Side-chain chemistry at a nanobody interface with a nucleotidyl transferase domain

This site asks a binder to cover exposed hydrophobic side chains while also satisfying the acidic and basic groups around them, which are costly to remove from water. The target is a polymerase nucleotidyl transferase domain-containing protein from the Terrabacteria group, and the binder is a 118-residue nanobody. All structures and binding effects here are computed, and none has been tested by experiment.

Target sequence: MTKAETETVKQLAIALPMNAIQSFCQRWQIAELSVFGSILRDDFNAESDVDFLYALKTNTRWRLSDLIDAEEELEKMLSRKVDLVGKTTIEQSHNWLRKQNILSSAKVIYEDE

Starting nanobody: EVQLVESGGGLVQPGRSLTLSCAASGFTIDDYNMGWYRQAPGKQRELVAAILIRDIDYADSVKGRFTISRDNAKNSIYLQMNSLRPEDTALYYCARGDGIFSVRPGVWGQGTQVTVSS

This is the structural model for those sequences.
Amino acid sequence: MTKAETETVKQLAIALPMNAIQSFCQRWQIAELSVFGSILRDDFNAESDVDFLYALKTNTRWRLSDLIDAEEELEKMLSRKVDLVGKTTIEQSHNWLRKQNILSSAKVIYEDE
Amino acid sequence: EVQLVESGGGLVQPGRSLTLSCAASGFTIDDYNMGWYRQAPGKQRELVAAILIRDIDYADSVKGRFTISRDNAKNSIYLQMNSLRPEDTALYYCARGDGIFSVRPGVWGQGTQVTVSS
Repeated sequence: MTKAETETVKQLAIALPMNAIQSFCQRWQIAELSVFGSILRDDFNAESDVDFLYALKTNTRWRLSDLIDAEEELEKMLSRKVDLVGKTTIEQSHNWLRKQNILSSAKVIYEDE
Repeated sequence: EVQLVESGGGLVQPGRSLTLSCAASGFTIDDYNMGWYRQAPGKQRELVAAILIRDIDYADSVKGRFTISRDNAKNSIYLQMNSLRPEDTALYYCARGDGIFSVRPGVWGQGTQVTVSS
């Protein structure tokens, strides 16, 4: 794991299983994975979802079924509901406030080497 | 209060075209995953097409024949079905993700029947 990834994990409301997340990102061809939303805040609790923002490696494409399968894998890993959201999808939103809030607050937890 | 209402189904001959519509109310569709699913008698409901902002996915069996589109101003999605085949016969459902950007369907319409027969 990079130094930035380690520091981001230390600032989260819960500890993430970073070895499992690294393996997950490698298997799914994820170039960058970030967290956003309540996991970055003090109001995160046992019922809170974990929101991830992903970017795929160059020339990698997912089908909707791939995204659903990846999301389910993270849900099993973390034992809680997960939303796995594409960075390029967010960038295409016309809701400028939502887009800005997510992209500016997201904390990178994994980057490929 | 959140509702999805499908329309445009019917009986058509093989090779012909239909357009399905889904009008959403109680929310704006802009950043929701919206999709069309279908269920033929005795089969499980299956994805036909989905759209999230500009990201589109199709079932392999309909690629090149069906086109999903969205009109945010009318708060609606559409399914253009060309070159219809008897195996496209099914009850077609409109669906919305269970949250903003979520790809997991959580809200369903009542369905519109499409029957492709001679």

Numbering runs sequentially along each chain rather than by an antibody scheme. Every change is in the nanobody, whose binding loops are CDR1, CDR2 and CDR3. Each candidate is built on and compared with the current lead, initially the starting design.

The first candidate combines Asp31His and Asp57Phe. Asp31, in CDR1, hydrogen-bonds to target Ser93 and forms a salt bridge with Arg98. Asp57, in CDR2, pairs with target Arg63 and hydrogen-bonds to the Leu64 backbone. If both changes are made, binding is likely to be far poorer. No reliable bound arrangement emerges. Removing acidic partners from the target's arginines is a plausible cause, though the changes cannot be judged separately.

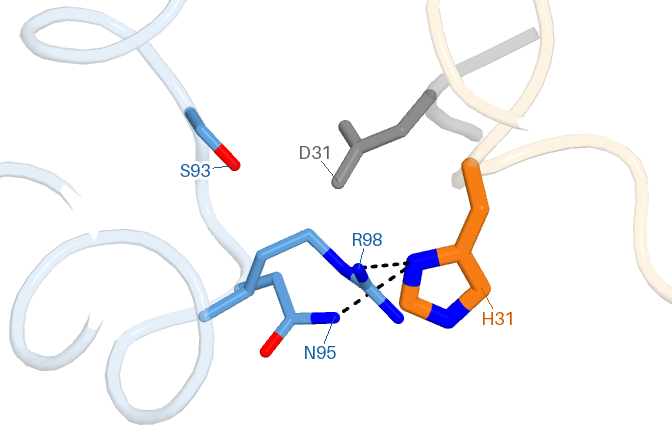
Asp31His beside target Ser93, Asn95 and Arg98, with the old side chain gray, the new one orange and target residues blue. Dashes in these pictures mark polar contacts in a single prediction; the text goes by what most predictions agree on, which may be fewer bonds.

Ile100Pro changes a CDR3 residue that rests against target Arg98. According to the prediction, this variant binds better than the current lead. Proline keeps that contact, while binder Asp57 gains hydrogen bonds to target Ser65 and binder Asp55 trades its bond to Thr89 for contact with Leu64. Proline restricts the backbone and may hold the loop in a suitable shape. The change is carried forward.

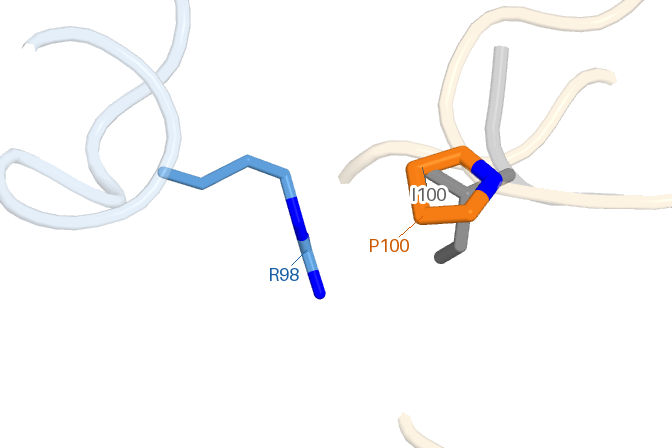
Ile100Pro beside target Arg98.

Ile51Val shortens a CDR2 side chain that only grazes target Leu64. Predicted affinity decreases sharply relative to the current lead. Valine makes no lasting target contact, and nearby binder Ile53 slips away from target Gln92 and Ser93. So faint an original contact hardly explains the loss; Ile51 may instead support the loop's shape.

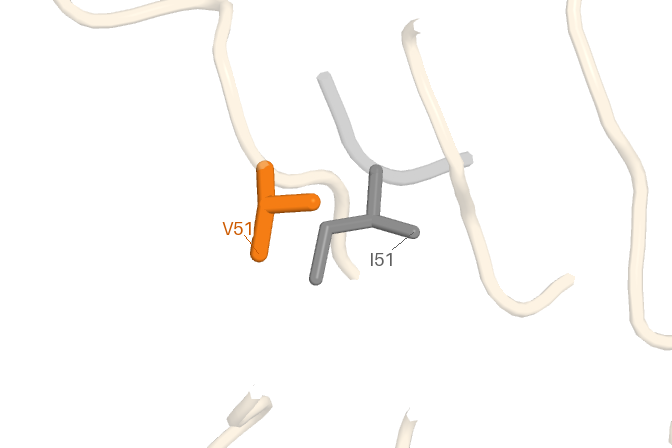
Ile51Val, with no target residue close enough to be drawn.

Phe101Glu and Arg104Tyr come together in CDR3. Phe101 sits among target Val85, Ile90, Ser93, Arg98 and Ile102, while Arg104 forms salt bridges with target Glu71, Glu75 and Asp83. The pair is expected to leave the nanobody much less able to bind. The variant cannot be placed on the target with confidence. Putting a carboxylate into a largely hydrophobic pocket and withdrawing a positive charge from an acidic patch could both contribute.

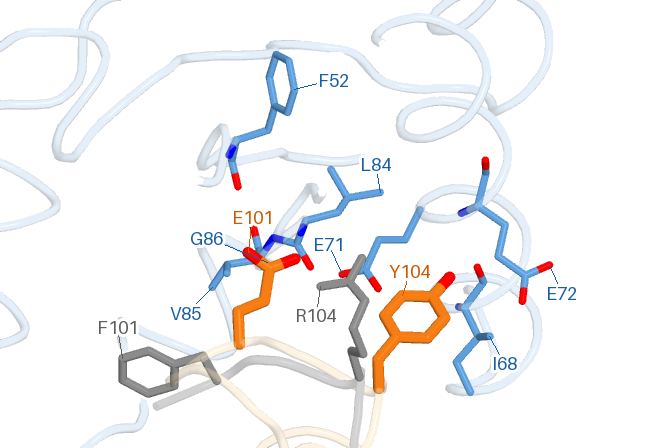
Phe101Glu and Arg104Tyr laid onto the earlier design's pose, with target residues including Ile68, Glu71, Glu72 and Val85.

The next candidate joins Leu52Val with Phe101Asn. Leu52, in CDR2, lies against target Leu64 and Thr89, and Phe101 occupies the pocket around target Val85 and Ile90. With these changes, binding is likely to be far poorer. Valine only brushes its former partners. Asparagine touches target Phe36, Asp83 and Val85 and hydrogen-bonds to Arg98, but misses Ile90 and Ile102. Reduced hydrophobic contact at either position may be responsible.

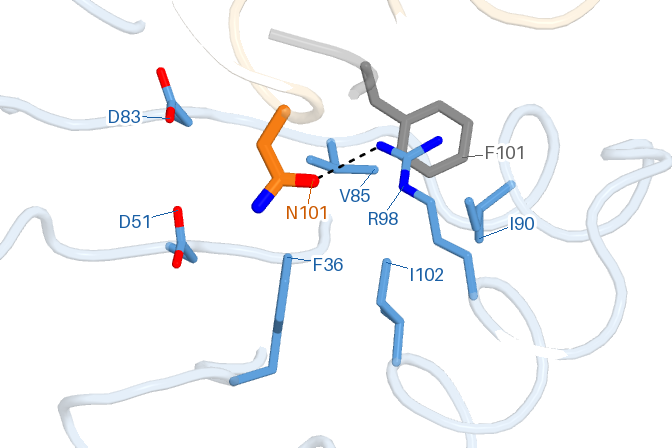
Phe101Asn with target residues including Phe36, Asp83, Val85, Ile90 and Arg98.

Phe101Met alone replaces the ring in that same pocket. According to the prediction, the variant binds worse than the current lead. Methionine touches target Val85, Thr89 and Ile90 but no longer reaches Ser93, Arg98 or Ile102. Hydrophobicity alone seems insufficient, perhaps because a flexible chain fills this space less well than a broad, rigid ring.

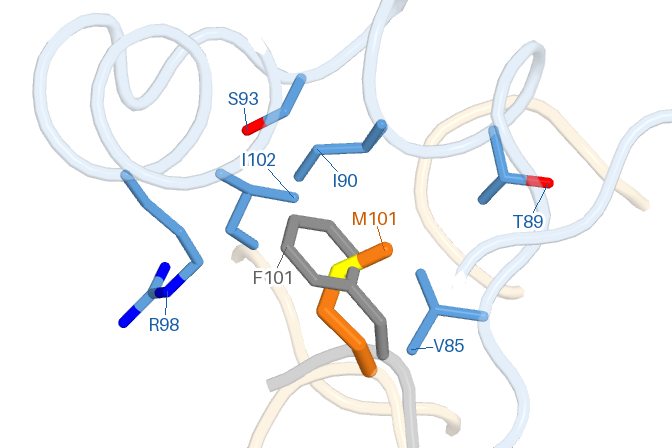
Phe101Met among target Val85, Thr89, Ile90, Ser93, Arg98 and Ile102.

Ile53Arg alters a CDR2 residue lying across target Thr89, Gln92 and Ser93. Computed affinity decreases against the current lead. Arginine stays on Thr89 and Gln92 and adds a hydrogen bond to the Gln92 backbone, but loses Ser93. That bond may not repay the cost of confining a long, charged side chain without an acidic partner.

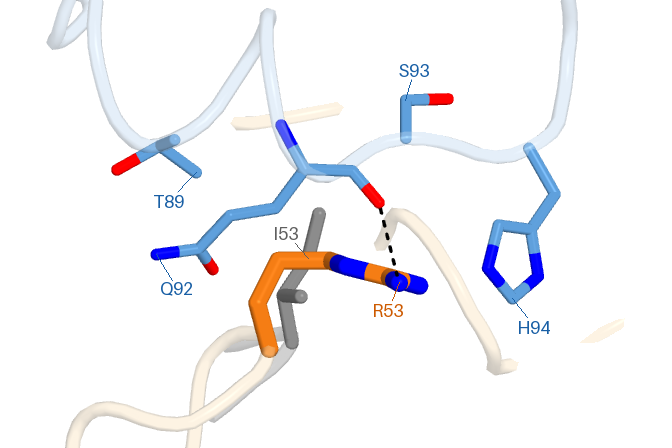
Ile53Arg beside target Thr89, Gln92, Ser93 and His94.

Ile51Phe enlarges the CDR2 residue that skims target Leu64. This change is expected to leave the nanobody far less able to bind, and no dependable complex is obtained. Since both a smaller and a larger hydrophobic residue fare badly, isoleucine's particular shape probably matters for packing within the nanobody.

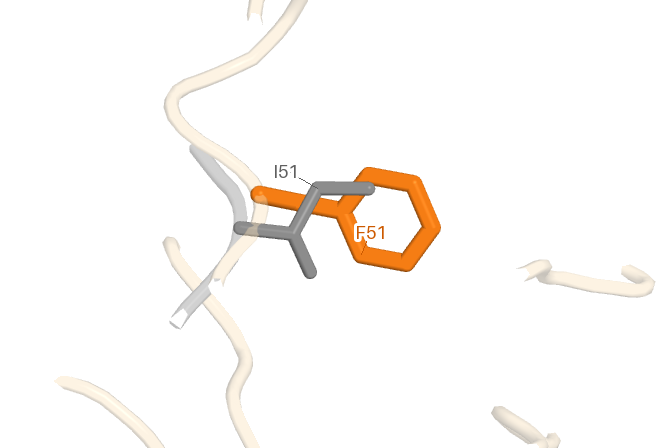
Ile51Phe, with no target residue near enough to show.

Phe101Ser puts a small polar group in place of the ring that spans the pocket from target Val85 to Arg98. If this change is made, binding is likely to be much poorer. Serine touches only Val85, and binder Asp31 loses its salt bridge to target Arg98. The pocket is presumably left mostly unfilled.

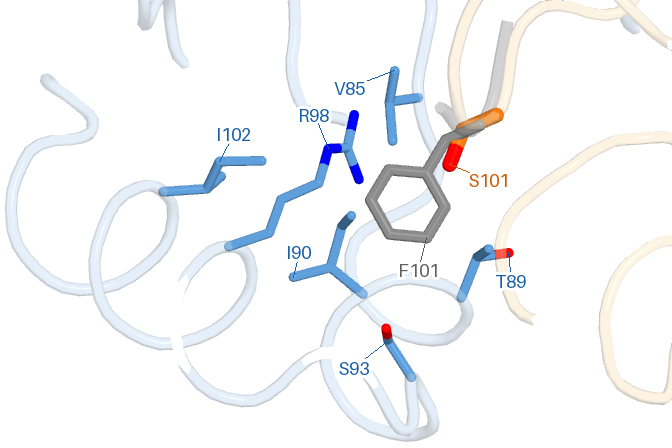
Phe101Ser with target Val85, Thr89, Ile90, Ser93, Arg98 and Ile102.

Asp98His and Gly99Arg change adjacent CDR3 positions. In the current lead, binder Asp98 lies near the like charges of target Asp49 and Asp83, and Gly99 has no persistent contact. The prediction has this variant binding better. His98 rests on target Asp83 and hydrogen-bonds to it, while Arg99 forms salt bridges with target Asp51 and Asp83. Binder Arg104 shifts a salt bridge from target Glu71 to Asp49. Replacing repulsion with attraction probably helps, although neither change can be credited alone. Both are carried forward.

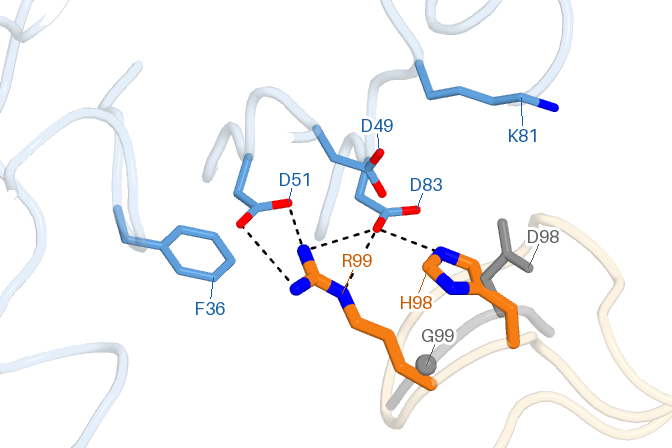
Asp98His and Gly99Arg near target Phe36, Asp49, Asp51, Lys81 and Asp83.

Asn33Phe replaces a CDR1 residue that has no consistent contact with the target. Predicted affinity increases greatly over the current lead. The ring makes only glancing contact with target Leu64 and Ile68; elsewhere, binder Arg54 settles against target Gln92 and binder Arg104 against Val82. These modest contacts do not explain so large a gain, though the ring may shelter the hydrophobic patch or brace neighboring loops. Phe33 joins the current lead.

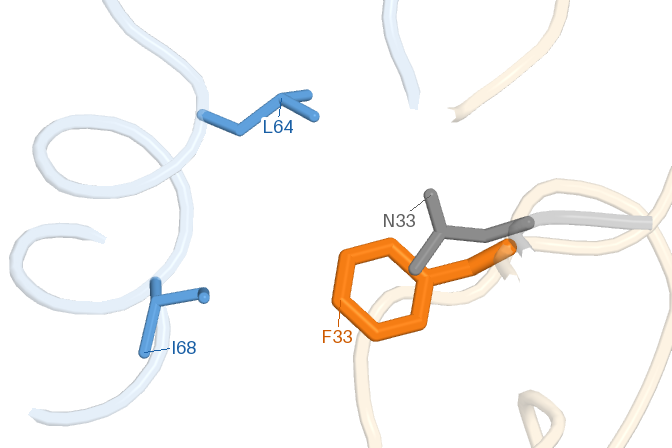
Asn33Phe beside target Leu64 and Ile68.

Asp57Glu is paired with Phe101Ile. Asp57 engages target Arg63, Leu64 and Ser65 through a salt bridge and hydrogen bonds, and Phe101 still fills its pocket. Together the changes are expected to leave the nanobody much less able to bind. Glutamate preserves the aspartate's interactions, but the backbone of binder Tyr58 loses its bond to target Arg63. Isoleucine reaches only target Val85, Thr89 and Ile90. A displaced CDR2, an underfilled pocket or both could account for the result.

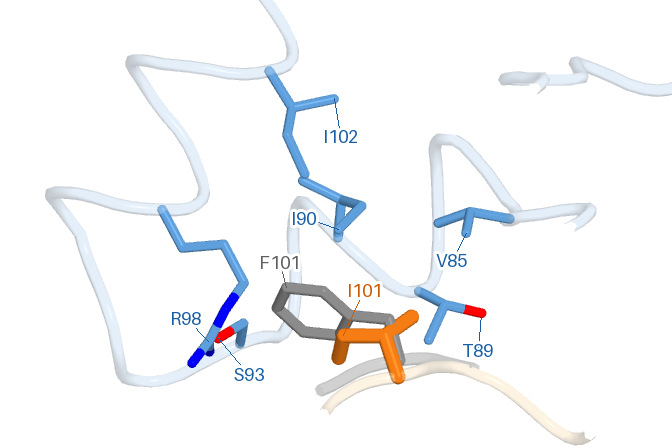
Phe101Ile among target Val85, Thr89, Ile90, Ser93, Arg98 and Ile102.

Asp31Tyr substitutes an aromatic side chain for the acid that bonds to target Ser93 and Arg98. With this change, binding is likely to be poorer. Tyrosine leans on target Asn95 and makes neither original interaction, suggesting that added bulk is no substitute for the charge pair.

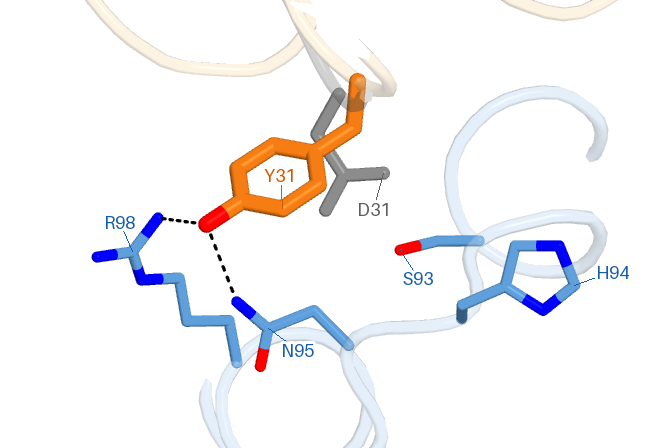
Asp31Tyr beside target Ser93, His94, Asn95 and Arg98.

Another candidate carries Asp55Glu and Arg104Pro. Asp55, in CDR2, touches target Leu64. Arg104 now pairs with target Asp49, Glu75 and Asp83 and hydrogen-bonds to the Val82 backbone. According to the prediction, the variant binds far worse than the current lead. Its position on the target is too uncertain to assign contacts. Proline removes the positive charge and may distort CDR3, but a contribution from Glu55 cannot be excluded.

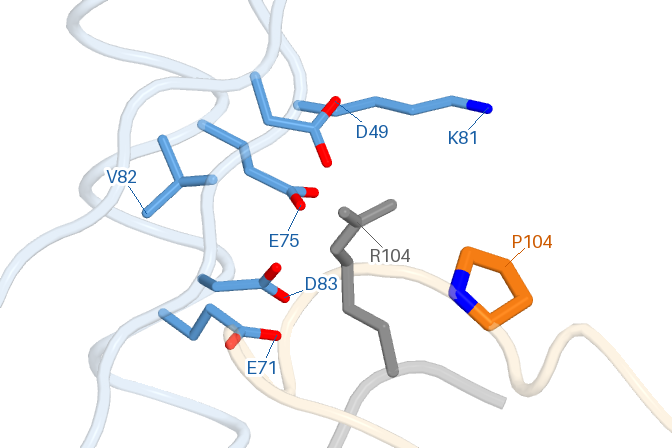
Arg104Pro laid onto the earlier design's pose, with target Asp49, Glu71, Glu75, Lys81, Val82 and Asp83.

Asp31Thr places a small neutral residue where aspartate engages target Ser93 and Arg98. Modeled affinity decreases relative to the current lead. Threonine touches target Asn95 and hydrogen-bonds to Arg98, but the salt bridge and the Ser93 bond are gone. Taken with the tyrosine result, this points to a preference for negative charge here.

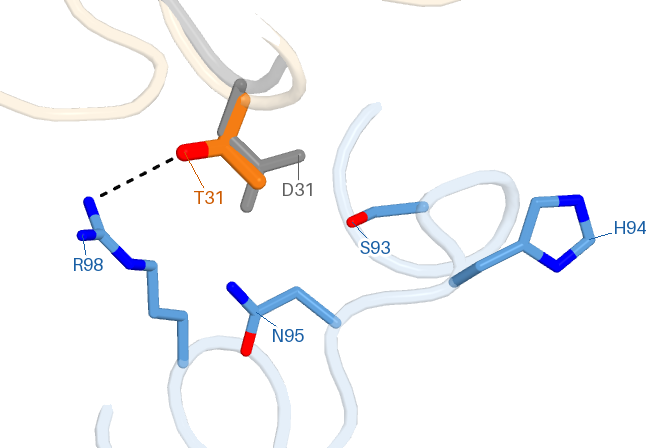
Asp31Thr with target Ser93, His94, Asn95 and Arg98.

Phe101Thr exchanges the ring lodged against target Val85, Ile90 and Ile102 for a short, branched side chain. It is expected to leave the nanobody less able to bind. Threonine touches target Thr89 and Ile90 and hydrogen-bonds to Arg98, which loses its salt bridge with binder Asp31. The new polar contact apparently cannot make up for the ring's coverage.

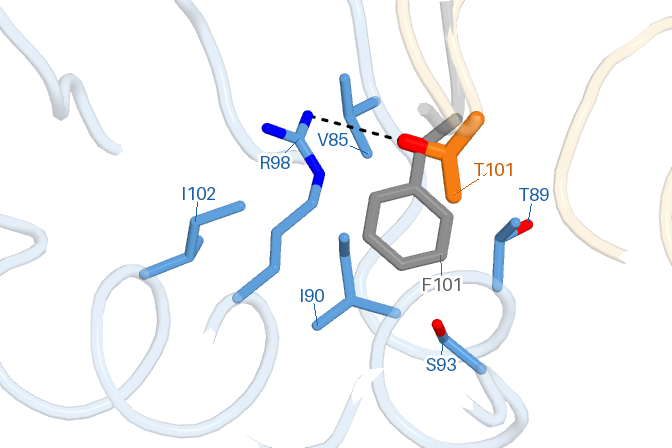
Phe101Thr among target Val85, Thr89, Ile90, Ser93, Arg98 and Ile102.

Arg104Lys changes the basic group facing target Asp49, Glu75 and Asp83. If this change is made, binding is likely to be comparable. Lysine forms salt bridges with target Glu71 and Glu75 and keeps the hydrogen bond to the Val82 backbone. This patch seems to accept either long, positive side chain, with some freedom in how the charges pair. The current lead retains arginine.

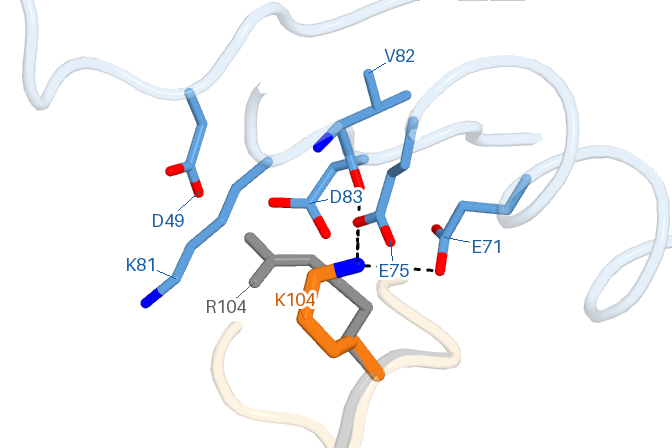
Arg104Lys near target Asp49, Glu71, Glu75, Lys81, Val82 and Asp83.

Leu52His alters the CDR2 residue that bridges target Leu64 and Thr89. The prediction has this variant binding worse than the current lead. Histidine keeps only Thr89, while binder Asp55 leaves target Leu64 and binder Asp57 loses its bond to the Ser65 backbone. A polar ring probably suits the Leu64 surface less well than an aliphatic chain.

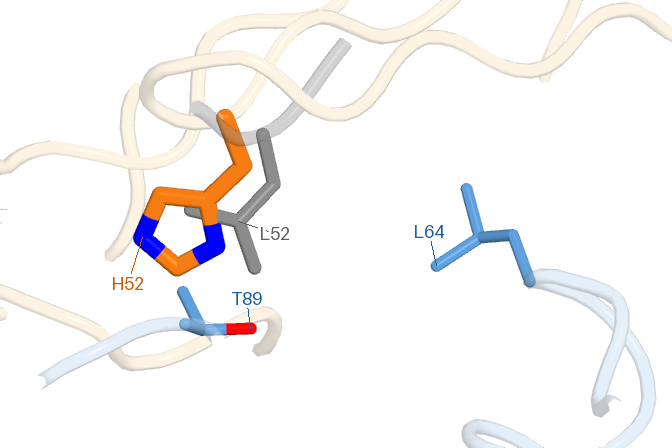
Leu52His beside target Leu64 and Thr89.

The best design overall carries Asn33Phe, Asp98His, Gly99Arg and Ile100Pro. It is predicted to bind far better than the starting nanobody, and its interface is modeled with confidence.

Final sequence: EVQLVESGGGLVQPGRSLTLSCAASGFTIDDYFMGWYRQAPGKQRELVAAILIRDIDYADSVKGRFTISRDNAKNSIYLQMNSLRPEDTALYYCARGHRPFSVRPGVWGQGTQVTVSS

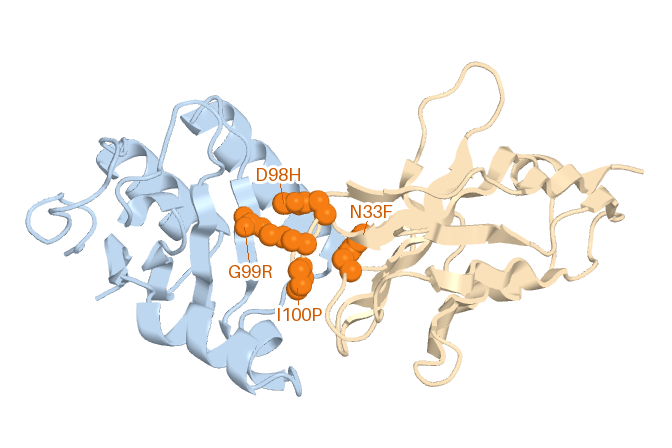
The whole final complex, with the target pale blue, the binder pale orange and the side chains that differ from the start as orange spheres.

For this target, the predictions favor a CDR3 that combines an aromatic anchor with positive charge. Binder Phe101 fills the pocket around target Val85, Ile90 and Ile102, and proline is preferred to isoleucine just before it. Binder His98 and Arg99, supported only as a pair, suit the acidic surface at target Asp51 and Asp83, while either arginine or lysine at position 104 serves the acids around target Glu75.

In the other loops, the predictions favor Asp31 opposite target Arg98, and hydrophobic Leu52 and Ile53 against target Leu64, Thr89 and Gln92. Binder Asp57 and framework Asp60 complement target Arg63, although neither is tested alone. Phe33 and Ile51 are strongly preferred despite scant target contact, so residues just behind the interface deserve care. The computed results argue against shrinking position 101 or making it polar, resizing Ile51, neutralizing Asp31, and putting polar or charged groups at positions 52 and 53, even where the replacement offers a new hydrogen bond.